The binder covered one face of a helix, together with the neighboring loops, on translation initiation factor IF-3 from Actinomycetota. This surface mixed exposed nonpolar side chains with acidic and basic ones. The binder was a nanobody, numbered here sequentially along its chain rather than by an antibody scheme. All structures and changes in binding were computational predictions, not experimental observations.

Target sequence: MCKIMDYGKFKYEQDQKAREARKNQQQTVVKEQKFRPKISDNDYETKKGNVVRFLEKGSKVKVTIMFRGREQSRPELGFRLLERLADDVQEYGVVETRAKQDGRNMTMVLGPVRKGKK

Starting nanobody: EVQLVESGGGLVQPGGSLRLSCAASGRTFGLLNMAWYRQAPGKGRELVAGITRDGETGYADSVKGRFTISRDNAKNTLYLQMNSLRPEDTAVYYCAAAYINFPPEYLRNELLFKYWGQGTLVTVSS

The two are predicted to dock like this:
Amino acid sequence: MCKIMDYGKFKYEQDQKAREARKNQQQTVVKEQKFRPKISDNDYETKKGNVVRFLEKGSKVKVTIMFRGREQSRPELGFRLLERLADDVQEYGVVETRAKQDGRNMTMVLGPVRKGKK
Amino acid sequence: EVQLVESGGGLVQPGGSLRLSCAASGRTFGLLNMAWYRQAPGKGRELVAGITRDGETGYADSVKGRFTISRDNAKNTLYLQMNSLRPEDTAVYYCAAAYINFPPEYLRNELLFKYWGQGTLVTVSS
């Protein structure tokens, strides 16, 4: 049995494992998409398109609703927007972190829908 | 869509007990956050008790220790067990539901609830 032949197969398998590890690590990229509570339909569609593109590329998306002033007393506006978005993009992403308010911001994290590796 | 029908209201003496039921029809009962609200004559509608889809509960301070909210997903039914009833509990009681996935501290925000029943009257009187 020749060690050169064993080394060549061993090297190939190690390179494949390294490529898979790097690919998995690259899925830790988190993009952010910001919304206002009273977003127009046109601006909503544009930002939704960005969320879909990020999810299709395997990125997680931190969705941030930015409240201004007294809007913070109307959290239902943010929850309704996040629910709409999650429903609209459900083919591409899943909710990983439930919507919560943190100061002036309400945040939710979407993760990409996992595709098979075949 | 979700339709909610309350039952179990009636006249009861102070110190008595009553169990309210809310039958839900439509799809995906297990995904609903639900609550009981009440409205006394001349007053605004207020939270009595709520329960999230994950079973997390919230109660108005005035009913803590006396009222218990529960749900039966197999029967698509929300319950309110009301014990030690007082005249101040007299109100129309409403079942409310939402698909919005909010945490339990938001159960007091009635604007988050899209679906409402017609109400059932509870009267607590000697």

At the outset, the binder's CDR3 loop gathered Ile100, Phe102, Pro103, Tyr106 and Leu112 around target Phe79, while Asp54 and Glu56 of CDR2 formed salt bridges with target Arg98. Each trial was made on, and compared with, the parent sequence, meaning the best design up to that point.

The first trial, Asn101Ser, was computed to be unfavorable. Binder Asn101, in CDR3, had rested against target Arg98, and the variant could not be placed reliably on the target. Serine may have been too short to preserve that contact.

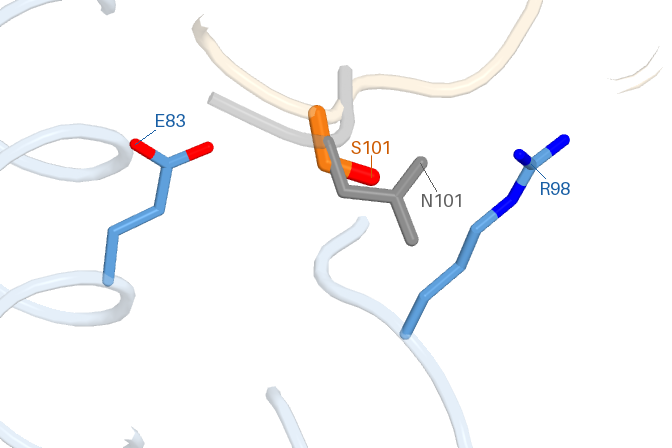
Asn101Ser is shown with the old side chain in gray, the new in orange, and target Glu83 and Arg98 in blue. Each close-up shows one of several predicted models, with close polar atoms joined by dashes; the text goes by what most predictions agree on, which may be fewer bonds.

With Phe102Glu + Pro103Gln, the modelled interface deteriorated. Both original residues had lain against target Phe79, and their replacement left the binding geometry uncertain. Polar side chains were plausibly poorer partners for an aromatic ring, although neither mutation could be blamed individually.

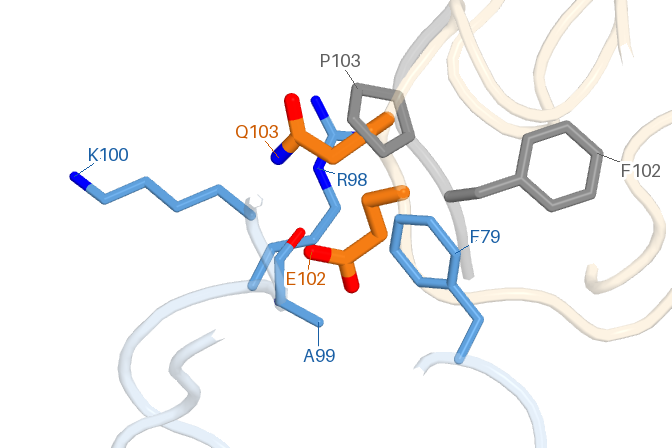
Phe102Glu + Pro103Gln is overlaid on the parent's pose near target Phe79, Arg98 and Ala99.

Leu111Trp + Leu112Lys was also computed to be unfavorable. These CDR3 leucines had both touched target Glu76, with Leu112 also reaching target Phe79 and the Leu111 backbone hydrogen bonding to target Arg80. No dependable arrangement emerged for the variant, so added bulk and a charge beside the ring remained only possible causes.

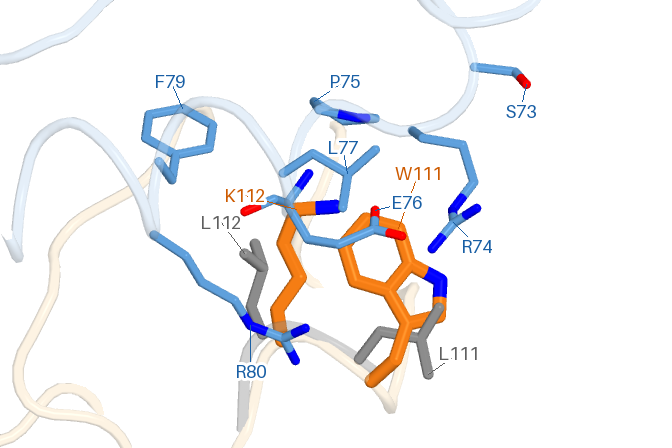
Leu111Trp + Leu112Lys is overlaid on the parent's pose near target Pro75, Glu76, Phe79 and Arg80.

The modelled interface deteriorated on introducing Phe102Tyr. Only a hydroxyl was added to the binder ring that had met target Phe79, yet the complex became poorly defined. The position seemed intolerant of the extra size or polarity.

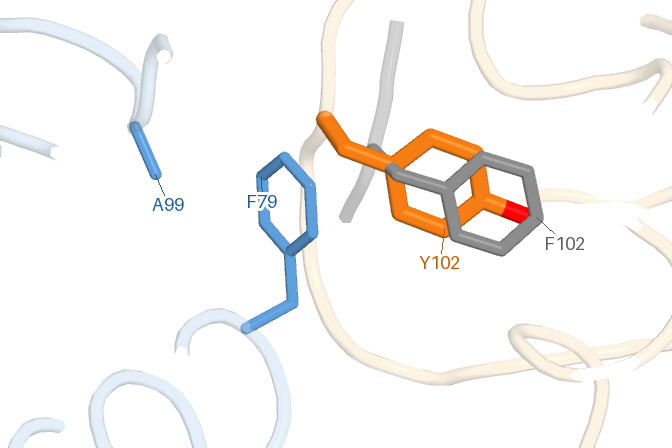
Phe102Tyr appears beside target Phe79 and Ala99.

Asn101Lys was computed to be an unfavorable exchange. The asparagine had contacted target Arg98, whereas the lysine variant lacked a trustworthy orientation. Repulsion between the lysine and that arginine was a reasonable inference.

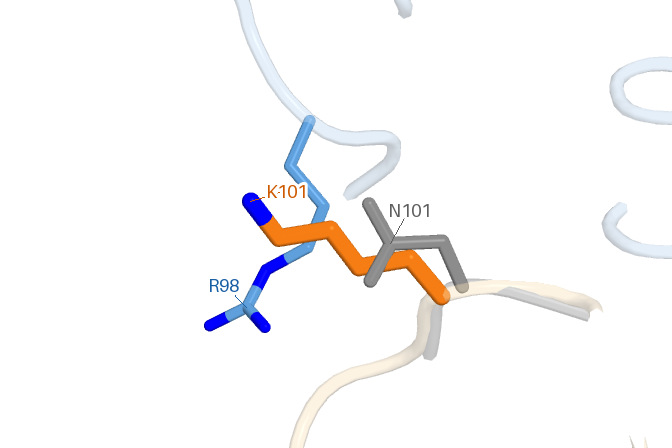
Asn101Lys is superimposed on the parent's pose beside target Arg98.

After Leu112Tyr, the modelled interface deteriorated. The leucine had fitted against target Glu76 and Phe79, but the tyrosine's contacts could not be assigned with confidence. A larger, flat side chain perhaps fitted this space less well than a branched aliphatic one.

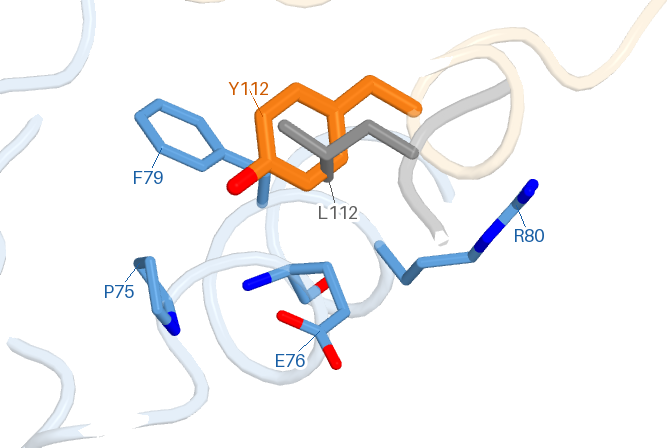
Leu112Tyr is shown among target Pro75, Glu76, Phe79 and Arg80.

Ala98Val + Tyr99Arg was computed to be highly favorable, and both mutations entered the parent sequence. Near the start of CDR3, the alanine had lacked a lasting contact and the tyrosine had only grazed target Glu83. The valine now sat against Glu83. The arginine extended along target Glu83, Ala86, Asp87 and Gln90, forming a salt bridge with Asp87 and a hydrogen bond with Gln90, while its backbone bonded to Glu83. A long, positive side chain appeared well suited to this acidic stretch.

The nanobody also shifted, bringing its Leu31 against target Val94 and adding hydrogen bonds from its Glu1 backbone to target Gln90 and from its Arg53 to the backbone of target Val95. The gain could not be divided between the mutations.

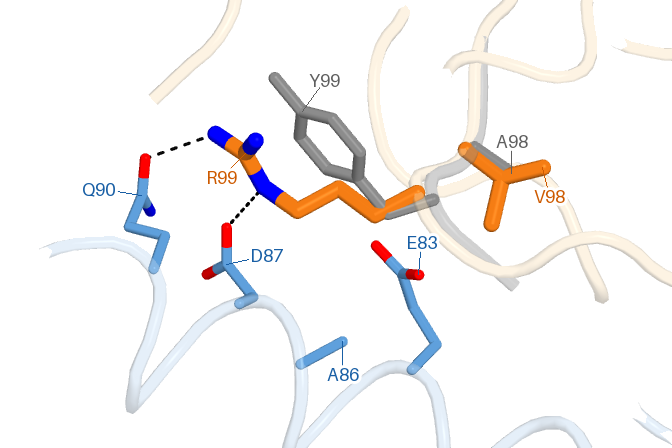
Ala98Val + Tyr99Arg is shown with target Glu83, Ala86, Asp87 and Gln90, the old binder overlaid on the new pose.

The modelled interface improved with Lys114Arg, which was carried forward. The lysine, late in CDR3, had already touched target Glu83 and Asp87 and formed a salt bridge with the latter. Arginine did the same, so the contacts did not explain the gain, though its broad guanidinium group may have met the carboxylates with better geometry.

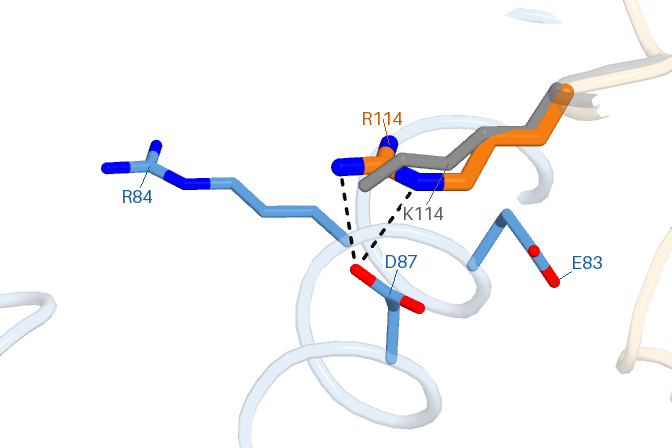
Lys114Arg appears with target Glu83, Arg84 and Asp87.

Val98Tyr + Pro104Tyr was computed to be strongly unfavorable. Binder Tyr98 only brushed target Glu83, where valine had packed, and Tyr104 lost the proline's marginal contact with target Arg98. The nanobody moved and found some new contacts along the helix, but its Ile100 left target Phe79, and its Asp54 and Asn101 lost their polar bonds to target Arg98. Added bulk or the loss of proline's rigidity could have displaced the loop.

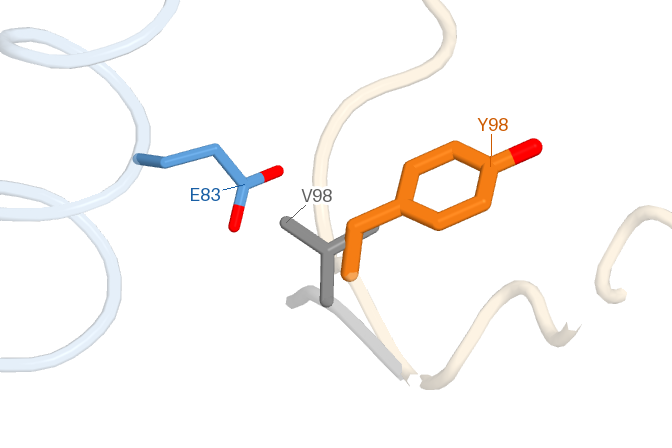
Val98Tyr is shown beside target Glu83, the old binder overlaid on the new pose.

With Pro103Lys, the modelled interface deteriorated sharply. The proline had lain against both target Phe79 and Arg98, whereas lysine scarcely reached the arginine. Binder Asn101 also lost its hydrogen bond to that residue, and binder Phe102 and Tyr106 parted from target Phe79 and Pro75, respectively. Proline probably both supplied a nonpolar surface and shaped the loop for its neighbors, while lysine brought like charges together.

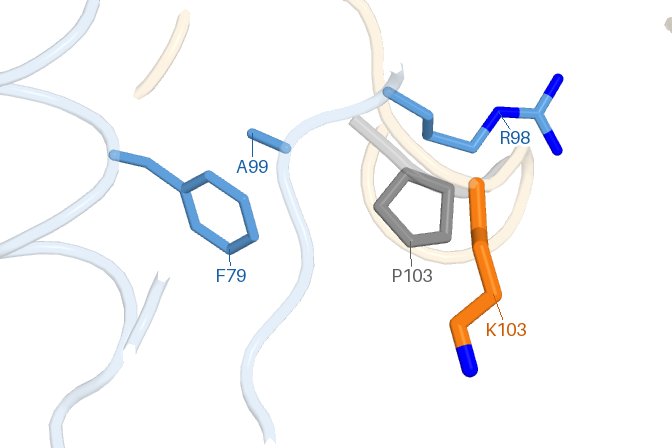
Pro103Lys is shown near target Phe79, Arg98 and Ala99.

Asn33Ser, in CDR1, was computed to be markedly unfavorable. Neither side chain made a persistent contact with the target. Elsewhere, binder Arg53 gained a contact with target Val95, and binder Asn101 lost its hydrogen bond to target Arg98. These changes hardly explained so large an effect, which may have reflected a role for Asn33 in supporting the binding loops.

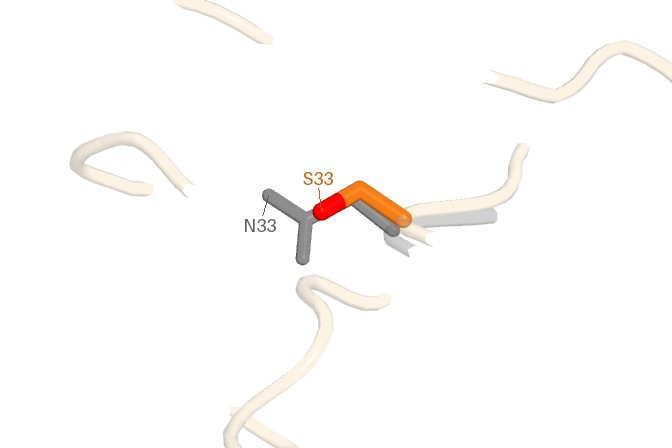
Asn33Ser is shown with no target residue near enough to draw.

The modelled interface deteriorated greatly with Val98Arg + Arg114Tyr. The valine had touched target Glu83, the original arginine had paired with target Asp87, and the variant settled into no reliable orientation. Removal of that salt bridge and crowding at binder position 98 were both plausible causes.

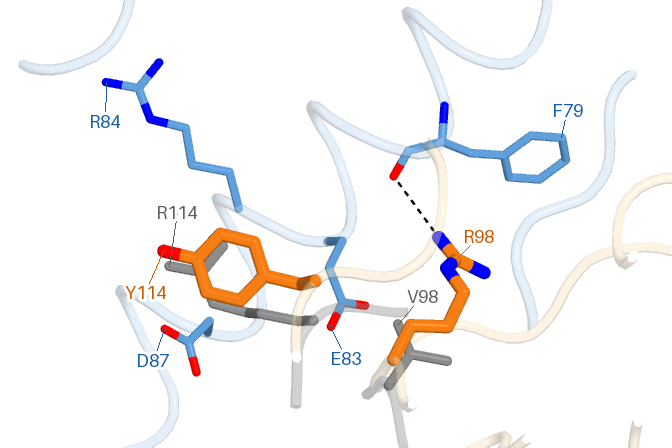
Val98Arg + Arg114Tyr appears with target Phe79, Glu83, Arg84 and Asp87.

Asn101Asp was computed to be roughly neutral and was not retained. Like asparagine, aspartate lay against target Arg98 and made a backbone-to-backbone hydrogen bond with target Ala99. A salt bridge replaced the hydrogen bond to Arg98, and the backbone of binder Phe102 gained a bond to the same arginine. The similar shape apparently sufficed, while the cost of desolvating a charge may have offset the new attraction.

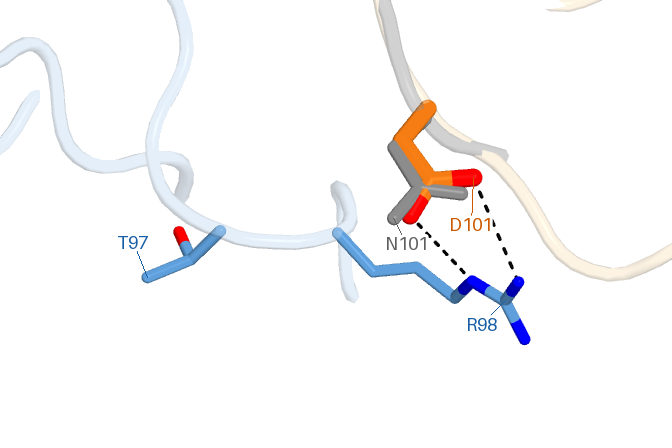
Asn101Asp is shown beside target Thr97 and Arg98.

With Phe29Ser + Tyr106Phe, the modelled interface improved, and the pair joined the parent sequence. Binder position 29, in CDR1, had no stable target contact before or after, and Phe106 covered target Pro75 and Phe79 as tyrosine had, suggesting that the hydroxyl was dispensable. Elsewhere, binder Arg27 met target Glu91, binder Leu32 met target Val95, and binder Arg114 added a salt bridge to target Glu83. Hydrogen bonds were lost between binder Arg53 and the target Val95 backbone, and between the backbones of binder Arg99 and Ile100 and target Glu83. The benefit seemed indirect and could be assigned to neither mutation alone.

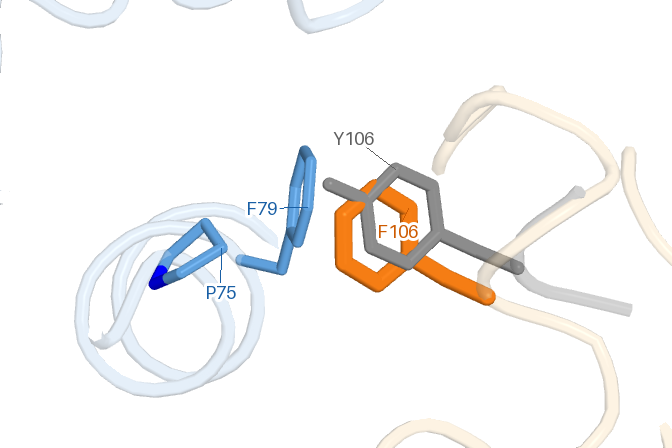
Tyr106Phe appears beside target Pro75 and Phe79.

Asn101Val + Leu112Val was computed to be very unfavorable. Binder Val101 kept the backbone bond to target Ala99 and still touched target Arg98, but its side chain could not hydrogen bond. The shorter Val112 reached target Glu76 and Phe79 but no longer Arg80. The hydrogen bonds lost in the preceding trial returned, while that trial's contact with target Glu91 and salt bridge with target Glu83 disappeared, as did the packing of binder Arg99 against target Gln90. Lost polarity and lost reach may both have contributed.

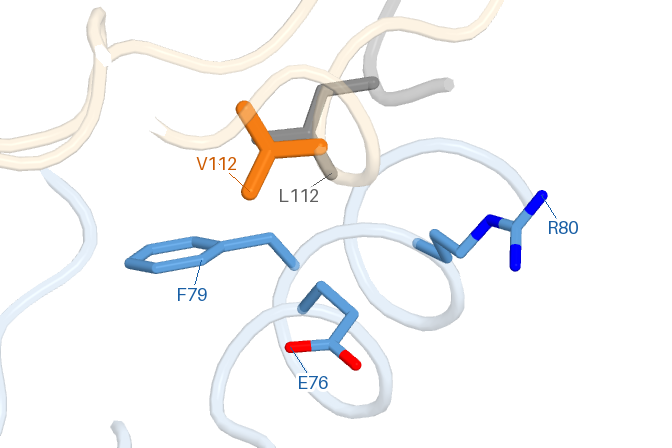
Leu112Val is shown with target Glu76, Phe79 and Arg80.

The best design overall carried Phe29Ser + Ala98Val + Tyr99Arg + Tyr106Phe + Lys114Arg. Its interface was modelled with confidence and computed to be far more favorable than that of the starting nanobody.

Final nanobody: EVQLVESGGGLVQPGGSLRLSCAASGRTSGLLNMAWYRQAPGKGRELVAGITRDGETGYADSVKGRFTISRDNAKNTLYLQMNSLRPEDTAVYYCAAVRINFPPEFLRNELLFRYWGQGTLVTVSS

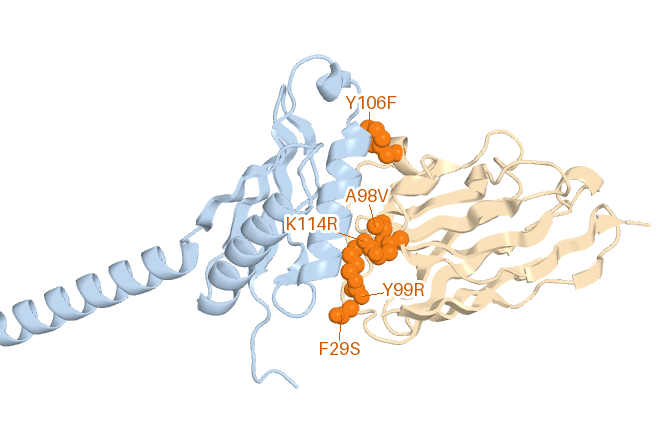
The whole final complex is shown with the target in pale blue, the binder in pale orange, and side chains that differ from the start as orange spheres.

Taken together, the predictions favored a binder that matched three neighboring features of the target. Around target Phe79, they favored nonpolar side chains, supplied by binder Ile100, Phe102, Pro103, Phe106 and Leu112. Along target Glu83, Asp87 and Gln90, they favored arginines at binder positions 99 and 114 beside a compact Val98, with further hydrogen bonds from binder Arg27 and Tyr115. At target Arg98, the preferred design kept the acidic Asp54 and Glu56, and either asparagine or aspartate served at binder position 101.

The predictions argued against lysine near target Arg98, against added polarity or bulk around target Phe79, and against serine at binder position 101. Large residues at binder position 98 and valines at 101 and 112 also fared poorly, though only as parts of paired mutations. Binder Asn33 was best left in place, even without a steady contact of its own.